Target, a KOW domain-containing protein from Jimgerdemannia flammicorona: MHGLKVRVIRHRRTVTPYKDGIHDKHKGQVLRVDNSRRTCCVQLLEGRLSVLKSISWDHLEPVQPRKYEKVKVIKGEFRGRLGELCWTNENDGLVRFMETSEYKFVNMVDLAKYLGNKM

Starting design, a 90-residue minibinder: DESFAVDVFLIIKSLKIKIDGVDKKKYNEASSQKFSDDDVDEALDFLLEFLKENNPELYEKFKDNPEETREIVKHLMALAKVIKEQKKKQ

A model of the two together, with the target as the first chain:
């Protein structure tokens, strides 16, 4: 999750808002990940622009990339790889992977917009 | 890392490759195969000749980036292989 663009959502299971919904639908960048607690530190890029020091993964959803944007694969065979989205039809994306220069099709739901510096 | 995403899109469009119809799983399998160096070199010569005539600026960029160009060629070869195999099923 590090470096991903995310949106604050109502909790996936309970549908309760995060902090009474004051940040609902606002987008931010993941700065740090706590895998054991399943939480993130998120720098909001909209609204109050605050740092959410510990927000549950269940309150976050990845922002879907557009064509030509930097991406990270968050699920499936290529999980963890960084690349560019070269083509998309809303369901599938053709990704050029940064490290190998390989081209692979990846489901769009397995991609997230990447704002980090490693590209 | 230099971006080639727009360039690849333009080449695919110029070659009239219909990505929507490609079996994506079969493409991913085909793109992992090792193509012979002779076949890659032949396809590379074709691509560079095509670009020299149709997009000289992209031709120069690709000449200046031979390793990236070879990867693009392999990508195109995998697309072509899958499309040809799909047409045989029709």
């Amino acid at each position: 999750m590090h470096g991903l663009k995310v949106r604050v959502i109502r909790h996936r299971r309970t549908v309760t808002p995060y902090k009474d919904g004051i940040h609902d639908k606002h987008k931010g960048q993941v700065l740090r990940v706590d895998n054991s607690r399943r939480t993130c530190c998120v720098q909001l890029l909209e609204g109050r622009l605050s740092v959410l020091k510990s927000i549950s993964w269940d309150h976050l959803e990845p922002v879907q990339p557009r064509k030509y944007e930097k991406v990270k694969v968050i699920k499936g065979e290529f999980r963890g790889r960084l690349g560019e989205l070269c083509w998309t039809n809303e369901n599938d994306g053709l990704v050029r992977f940064m490290e190998t220069s390989e081209y692979k099709f990846v489901n769009m739901v397995d991609l997230a917009k990447y704002l980090g510096n490693k590209m | 890392d230099e971006s080639f995403a727009v360039d690849v899109f333009l080449i695919i469009k110029s070659l009239k490759i219909k990505i929507d119809g490609v079996d994506k799983k079969k493409y991913n399998e085909a793109s992992s195969q090792k193509f012979s160096d002779d076949d890659v070199d032949e396809a590379l010569d074709f691509l560079l000749e095509f670009l020299k005539e149709n997009n000289p600026e992209l031709y120069e960029k690709f000449k200046d980036n031979p390793e990236e160009t070879r990867e693009i060629v392999k990508h195109l070869m995998a697309l072509a292989k899958v499309i040809k195999e799909q047409k045989k099923k029709q």

The site lies mainly on the target's strands. Y68, W87, L94, Y103 and F105 offer aromatic and aliphatic surface, while E84, D92, R96 and K104 supply charged groups. The binder meets them with its N-terminus, helix 1, the loop that follows, helix 2 and helix 5. All structures are computed models, and all binding outcomes are predictions drawn from them rather than measurements. Each trial mutates the template, meaning the best design so far, and is compared with it.

Trial 1 introduces N28Q, and the predicted strength of binding shrinks sharply. In helix 2, binder N28 lies against target K104 and F105, hydrogen bonding to K104 through its own backbone and also to the backbone of F105. Glutamine keeps the amide but carries it one methylene farther out, which may spoil a closely spaced arrangement. The variant cannot be placed reliably on the target, so its contacts are unknown.

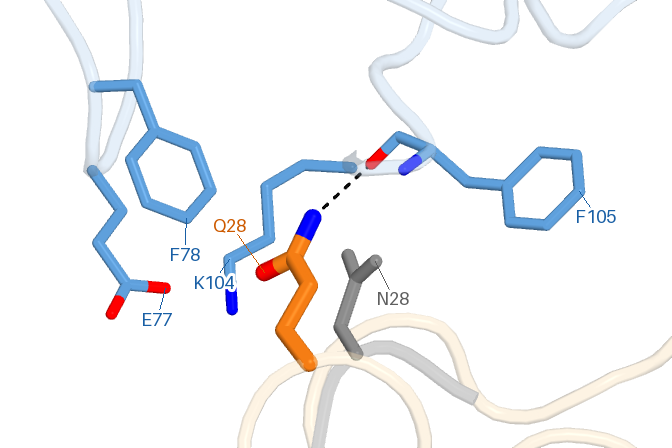
N28Q, with the old side chain in gray, the new one in orange, and target E77, F78, K104 and F105 in blue. Throughout, dashed lines are the polar contacts of just the one model drawn; the text goes by what most predictions agree on, which may be fewer bonds.

In trial 2, the consequence of Y27K is greatly weakened predicted binding. Binder Y27, also in helix 2, rests against target Y103 and F105 and hydrogen bonds to the Y103 backbone. Again no dependable complex emerges for the variant. A flexible, charged lysine is probably a poor substitute for a flat ring on this aromatic surface, and the starting design remains the template.

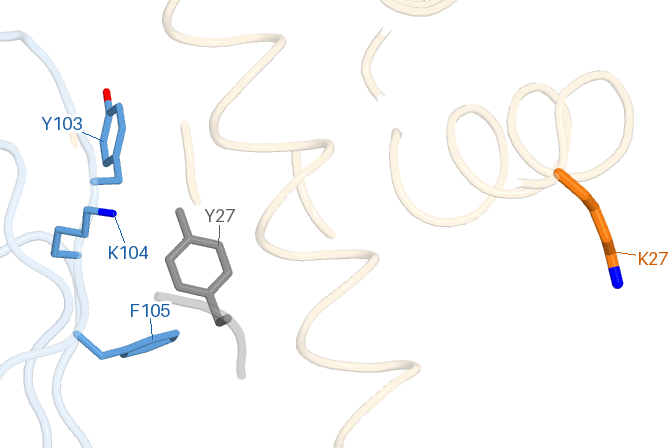
Y27K near target Y103, K104 and F105, with the variant laid onto the earlier design's pose.

Under the V6K variant of trial 3, interaction with the target is predicted to be favored. This helix 1 position touches target Y68 both before and after the mutation, so the contacts alone do not explain the gain. Lysine may lay its methylene groups along the ring while leaving its charge exposed to water. V6K is carried forward.

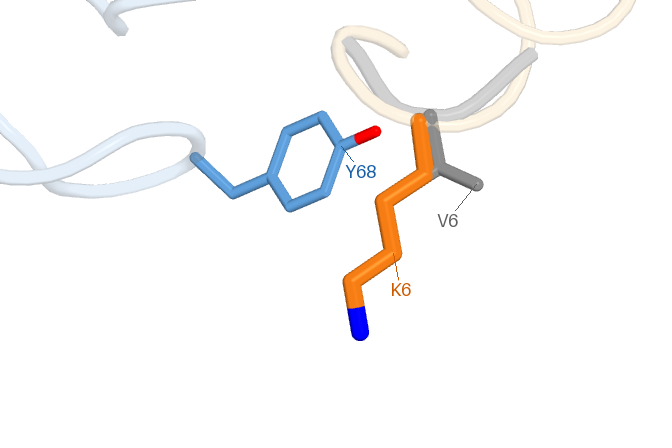
V6K beside target Y68.

Engineered into the new template in trial 4, K6H greatly loosens modeled binding. Histidine still meets target Y68, but binder S3 loses its hydrogen bond to target E84, and binder K24 parts from target W87. Since valine, lysine and histidine all reach Y68, that contact is evidently not sufficient; the rigid imidazole may seat helix 1 less well. K6 stays.

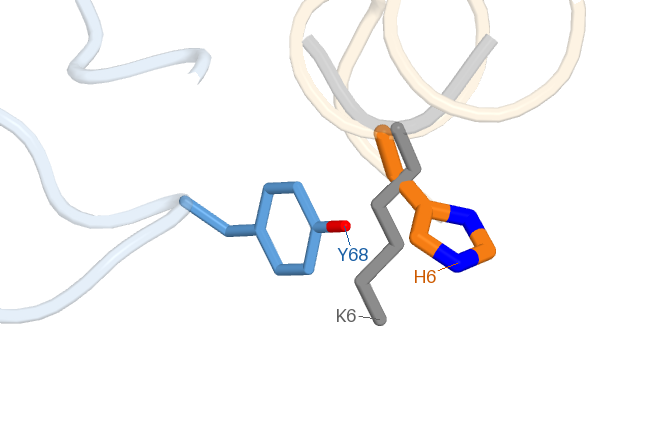
K6H beside target Y68.

For the F9Y variant in trial 5, the computed strength of binding falls steeply. Binder F9, in helix 1, contacts target Y68 and W87, and tyrosine keeps the same partners. The contacts leave the loss unexplained, although the added hydroxyl may sit where it sheds water without gaining a hydrogen bond.

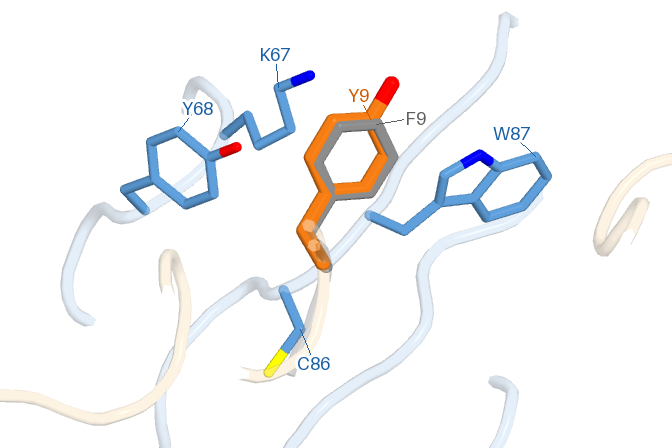
F9Y among target K67, Y68, C86 and W87.

The consequence of F9N, in trial 6, is strengthened predicted binding. Aromatic packing against target Y68 and W87 gives way to hydrogen bonds with Y68 and the backbone of C86. These appear to outweigh both the missing ring and losses nearby, where binder S3 releases target E84 and binder A5 withdraws from E84 and C86. An aromatic patch can thus offer polar partners to a small amide. The template becomes V6K+F9N.

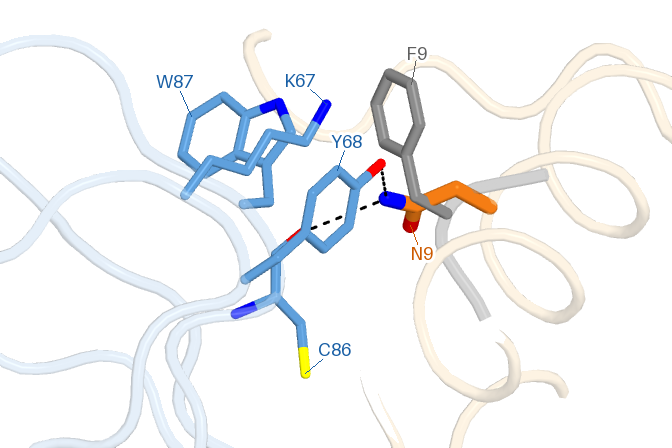
F9N among target K67, Y68, C86 and W87.

With D20K in trial 7, interaction with the target is expected to be essentially unaffected. Binder D20, in the loop after helix 1, leans on target W87, whereas lysine only grazes it. Meanwhile binder K24 gains a salt bridge with target D92, and binder A5 returns to target E84 and C86. These changes may offset one another, and the mutation is not kept.

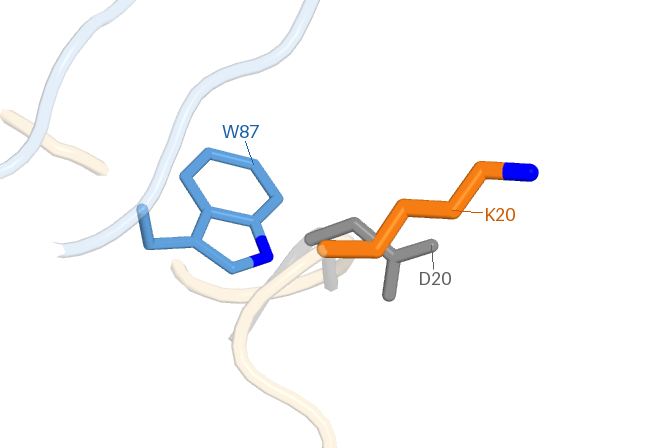
D20K next to target W87.

Introduced in trial 8, S31K loosens predicted binding considerably. Binder S31, in helix 2, hydrogen bonds to target K104 and the backbone of Y103, while lysine merely brushes E102, Y103 and K104. Among other shifts, binder Y27 loses its packing against target Y103. A short hydroxyl seems better suited here than a long side chain that also brings positive charge near K104.

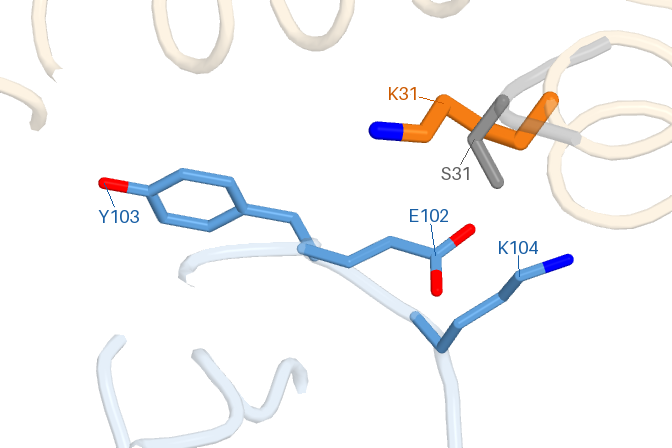
S31K alongside target E102, Y103 and K104.

For K24I in trial 9, the modeled strength of binding drops by a wide margin. Isoleucine preserves this helix 2 position's contacts with target D92 and F105, but binder D20 leaves target W87 and the N-terminal contacts rearrange. Removing a positive charge beside D92 is a plausible cost, even though the template shows no salt bridge there. A beta-branched residue is also generally less favorable in a helix.

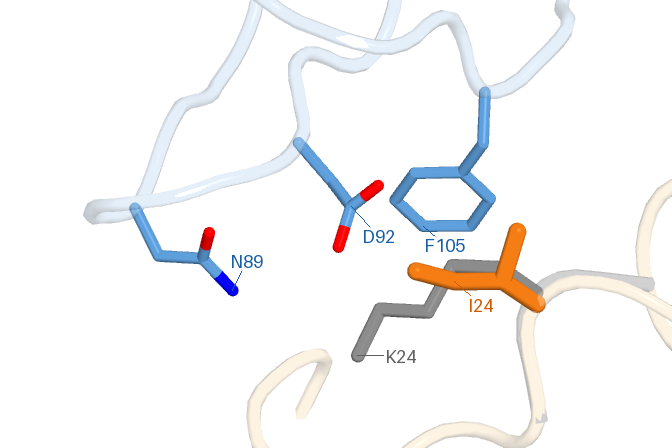
K24I with target N89, D92 and F105.

In trial 10, the predicted consequence of D1E is preserved binding. The binder's first residue only skims target E84 and R96 in the template, and glutamate likewise makes just a glancing contact with E84. Binder A5 regains target C86. Exchanging one acid for another at a loosely engaged terminus appears to matter little, and D1 is retained.

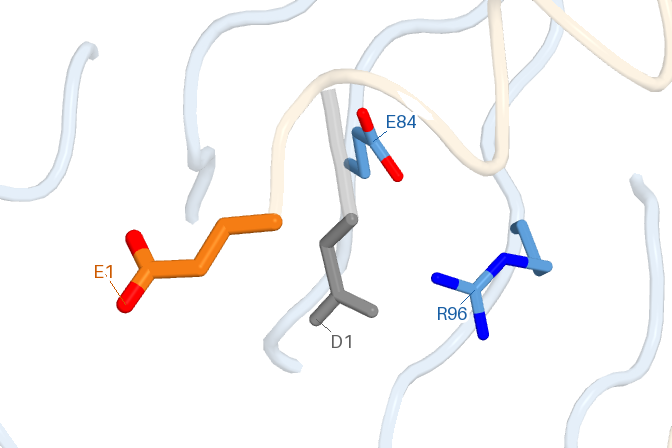
D1E near target E84 and R96.

Under the I19T variant of trial 11, interaction with the target is predicted to be strongly disfavored. Binder I19 reaches from its loop to target W87 and F105, and threonine still touches both. Threonine is smaller and more polar, however, so it probably covers these rings less well. Elsewhere, binder F4 loses target R96, while binder S3 and A5 recover contacts with target E84 and C86, respectively.

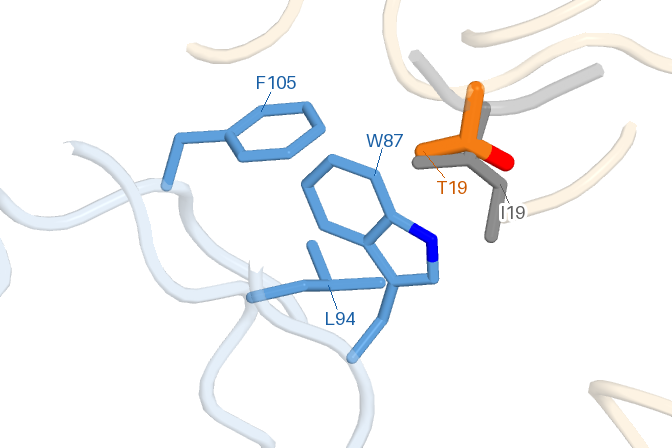
I19T with target W87, L94 and F105.

Built into the template in trial 12, E71S roughly preserves computed binding. Both glutamate and serine contact target S101 from helix 5, suggesting that neither length nor charge is essential here. Binder S3, F4 and A5 gain contacts with target E84, but A5 leaves target Y68 and binder N9 loses its bond to the target C86 backbone. With no clear net benefit, the template is unchanged.

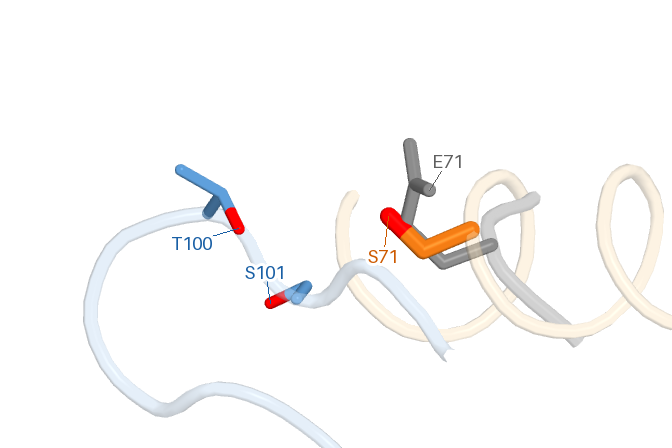
E71S beside target T100 and S101.

For the N9M variant in trial 13, the predicted strength of binding shrinks. Methionine lies against target C86 and W87 but does not reproduce asparagine's hydrogen bonds to Y68 and the C86 backbone. Extra packing by binder A5 and V8 fails to compensate. Together with the phenylalanine and tyrosine results, this suggests that compact, well-placed hydrogen bonding is worth more than bulk at position 9.

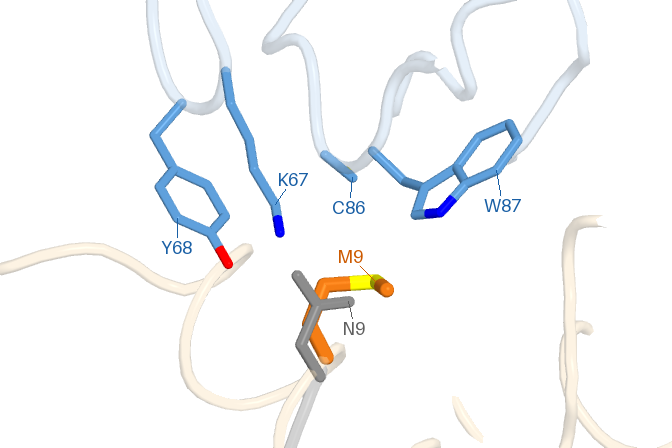
N9M among target K67, Y68, C86 and W87.

The consequence of N28D in trial 14 is severely weakened modeled binding. The binder adopts a different pose, in which residue 28 has left target K104 and F105 and lies at the fringe of Y68 and R96. Aspartate is nearly the size of asparagine, but it is charged and its side chain cannot donate a hydrogen bond. Read alongside N28Q, this implies that both the amide and its reach matter.

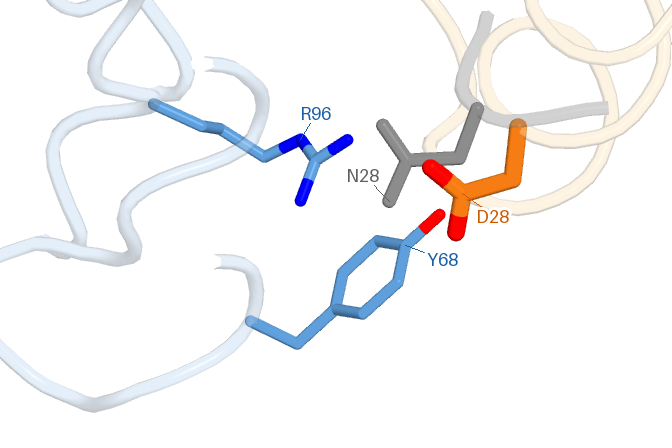
N28D near target Y68 and R96, with the old binder laid onto the new pose.

With I19F in trial 15, interaction with the target is expected to be heavily disfavored. Phenylalanine keeps target W87 and F105 and additionally reaches L94, but neighboring binder D20 loses W87. The ring may displace the loop as it fits in. Touching more of the target, here and through binder A5, does not amount to a better interface.

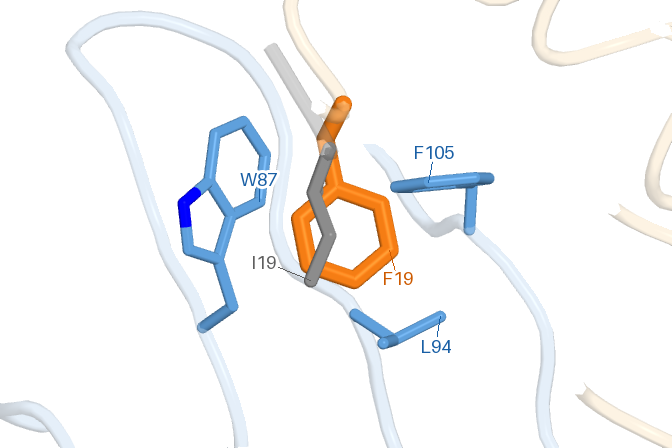
I19F with target W87, L94 and F105.

Placed in the template in trial 16, I19W greatly loosens predicted binding. Tryptophan contacts target W87 and L94 but gives up F105, and binder D20 again separates from W87. With threonine and both aromatic replacements faring poorly, this position appears to need isoleucine's shape as well as its hydrophobicity.

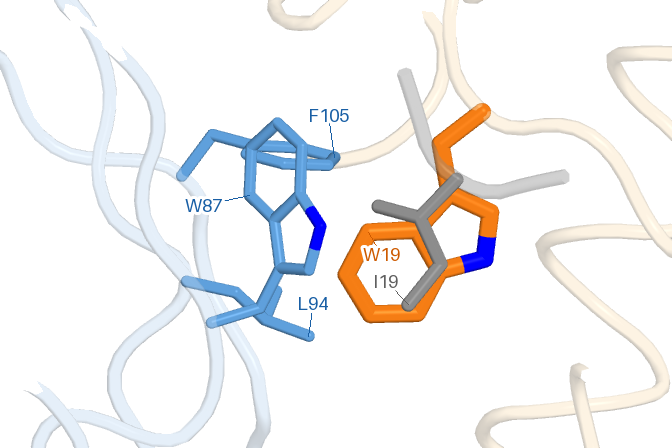
I19W with target W87, L94 and F105.

For the H75W variant in trial 17, the computed strength of binding persists at about the same level. In helix 5, histidine and tryptophan both sit against target L94 and Y103. Binder S3 and A5 regain contacts around target E84, while binder F4 loses target R96. The larger ring is accommodated without evident advantage and is not carried forward.

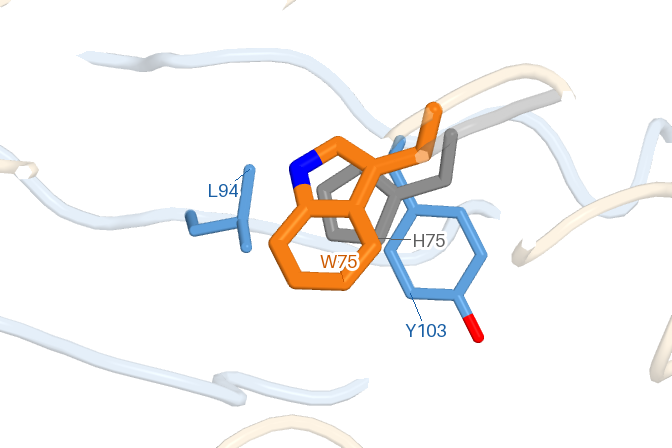
H75W next to target L94 and Y103.

In trial 18, the consequence of H75S is strengthened predicted binding. Serine keeps target Y103 and relinquishes L94. At the binder's N-terminus, S3 and the backbones of F4 and A5 gain hydrogen bonds to target E84. Because tryptophan is tolerated, simple relief of crowding is an incomplete explanation; serine may instead let the binder settle in a way that improves these distant bonds. H75S joins the template.

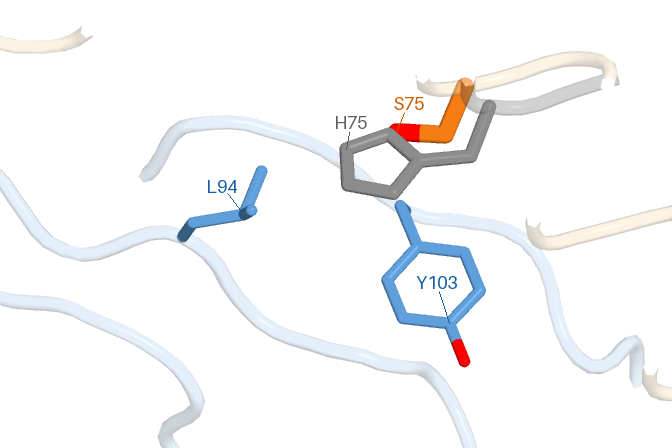
H75S next to target L94 and Y103.

Under the S3M variant of trial 19, interaction with the target is predicted to be largely unaffected. In the N-terminal loop, serine's hydrogen bond to target E84 is replaced by methionine packing against the same residue. That bond appears dispensable, consistent with its coming and going in earlier variants regardless of outcome. S3 is retained.

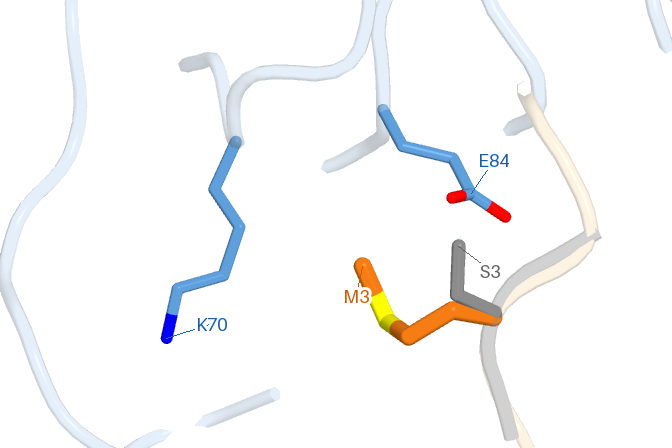
S3M near target K70 and E84.

The best design overall is V6K+F9N+H75S, which has a confidently modeled interface and is predicted to bind far better than the starting design.

Final sequence: DESFAKDVNLIIKSLKIKIDGVDKKKYNEASSQKFSDDDVDEALDFLLEFLKENNPELYEKFKDNPEETREIVKSLMALAKVIKEQKKKQ

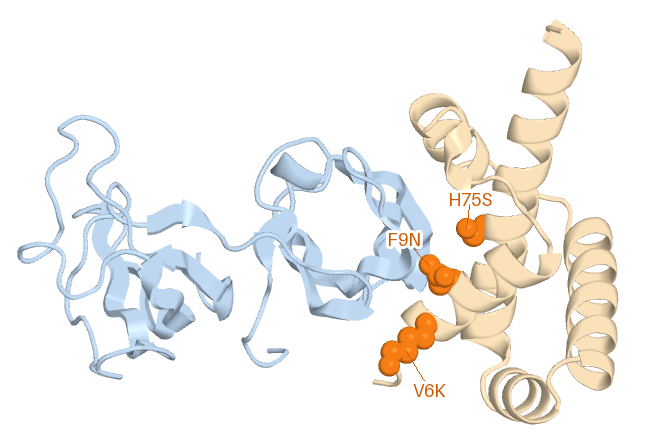
The whole final complex, with the target in pale blue, the binder in pale orange and the side chains changed by V6K+F9N+H75S as orange spheres.

For this target, the predictions favor a binder that fits closely over W87 and the strand running from Y103 to F105. On the binder, that means a branched aliphatic side chain at I19, an aromatic ring with hydrogen bonding at Y27, a short neutral amide at N28, a small hydroxyl at S31, and lysine at position 24 near target D92. In helix 1, they favor K6 against target Y68 and N9 bonded to Y68 and the C86 backbone. In helix 5, serine is the best residue tried at position 75, accompanied by backbone hydrogen bonds from the binder's N-terminus to target E84.

Binder positions 1, 3, 20 and 71 appear more forgiving, though each is tested with only one replacement. The predictions argue against histidine at 6, aromatic residues or methionine in place of N9, threonine or large rings at 19, isoleucine at 24, lysine at 27 or 31, and even conservative changes of length or charge at 28. Throughout, they favor matching shape and hydrogen-bond geometry over adding bulk.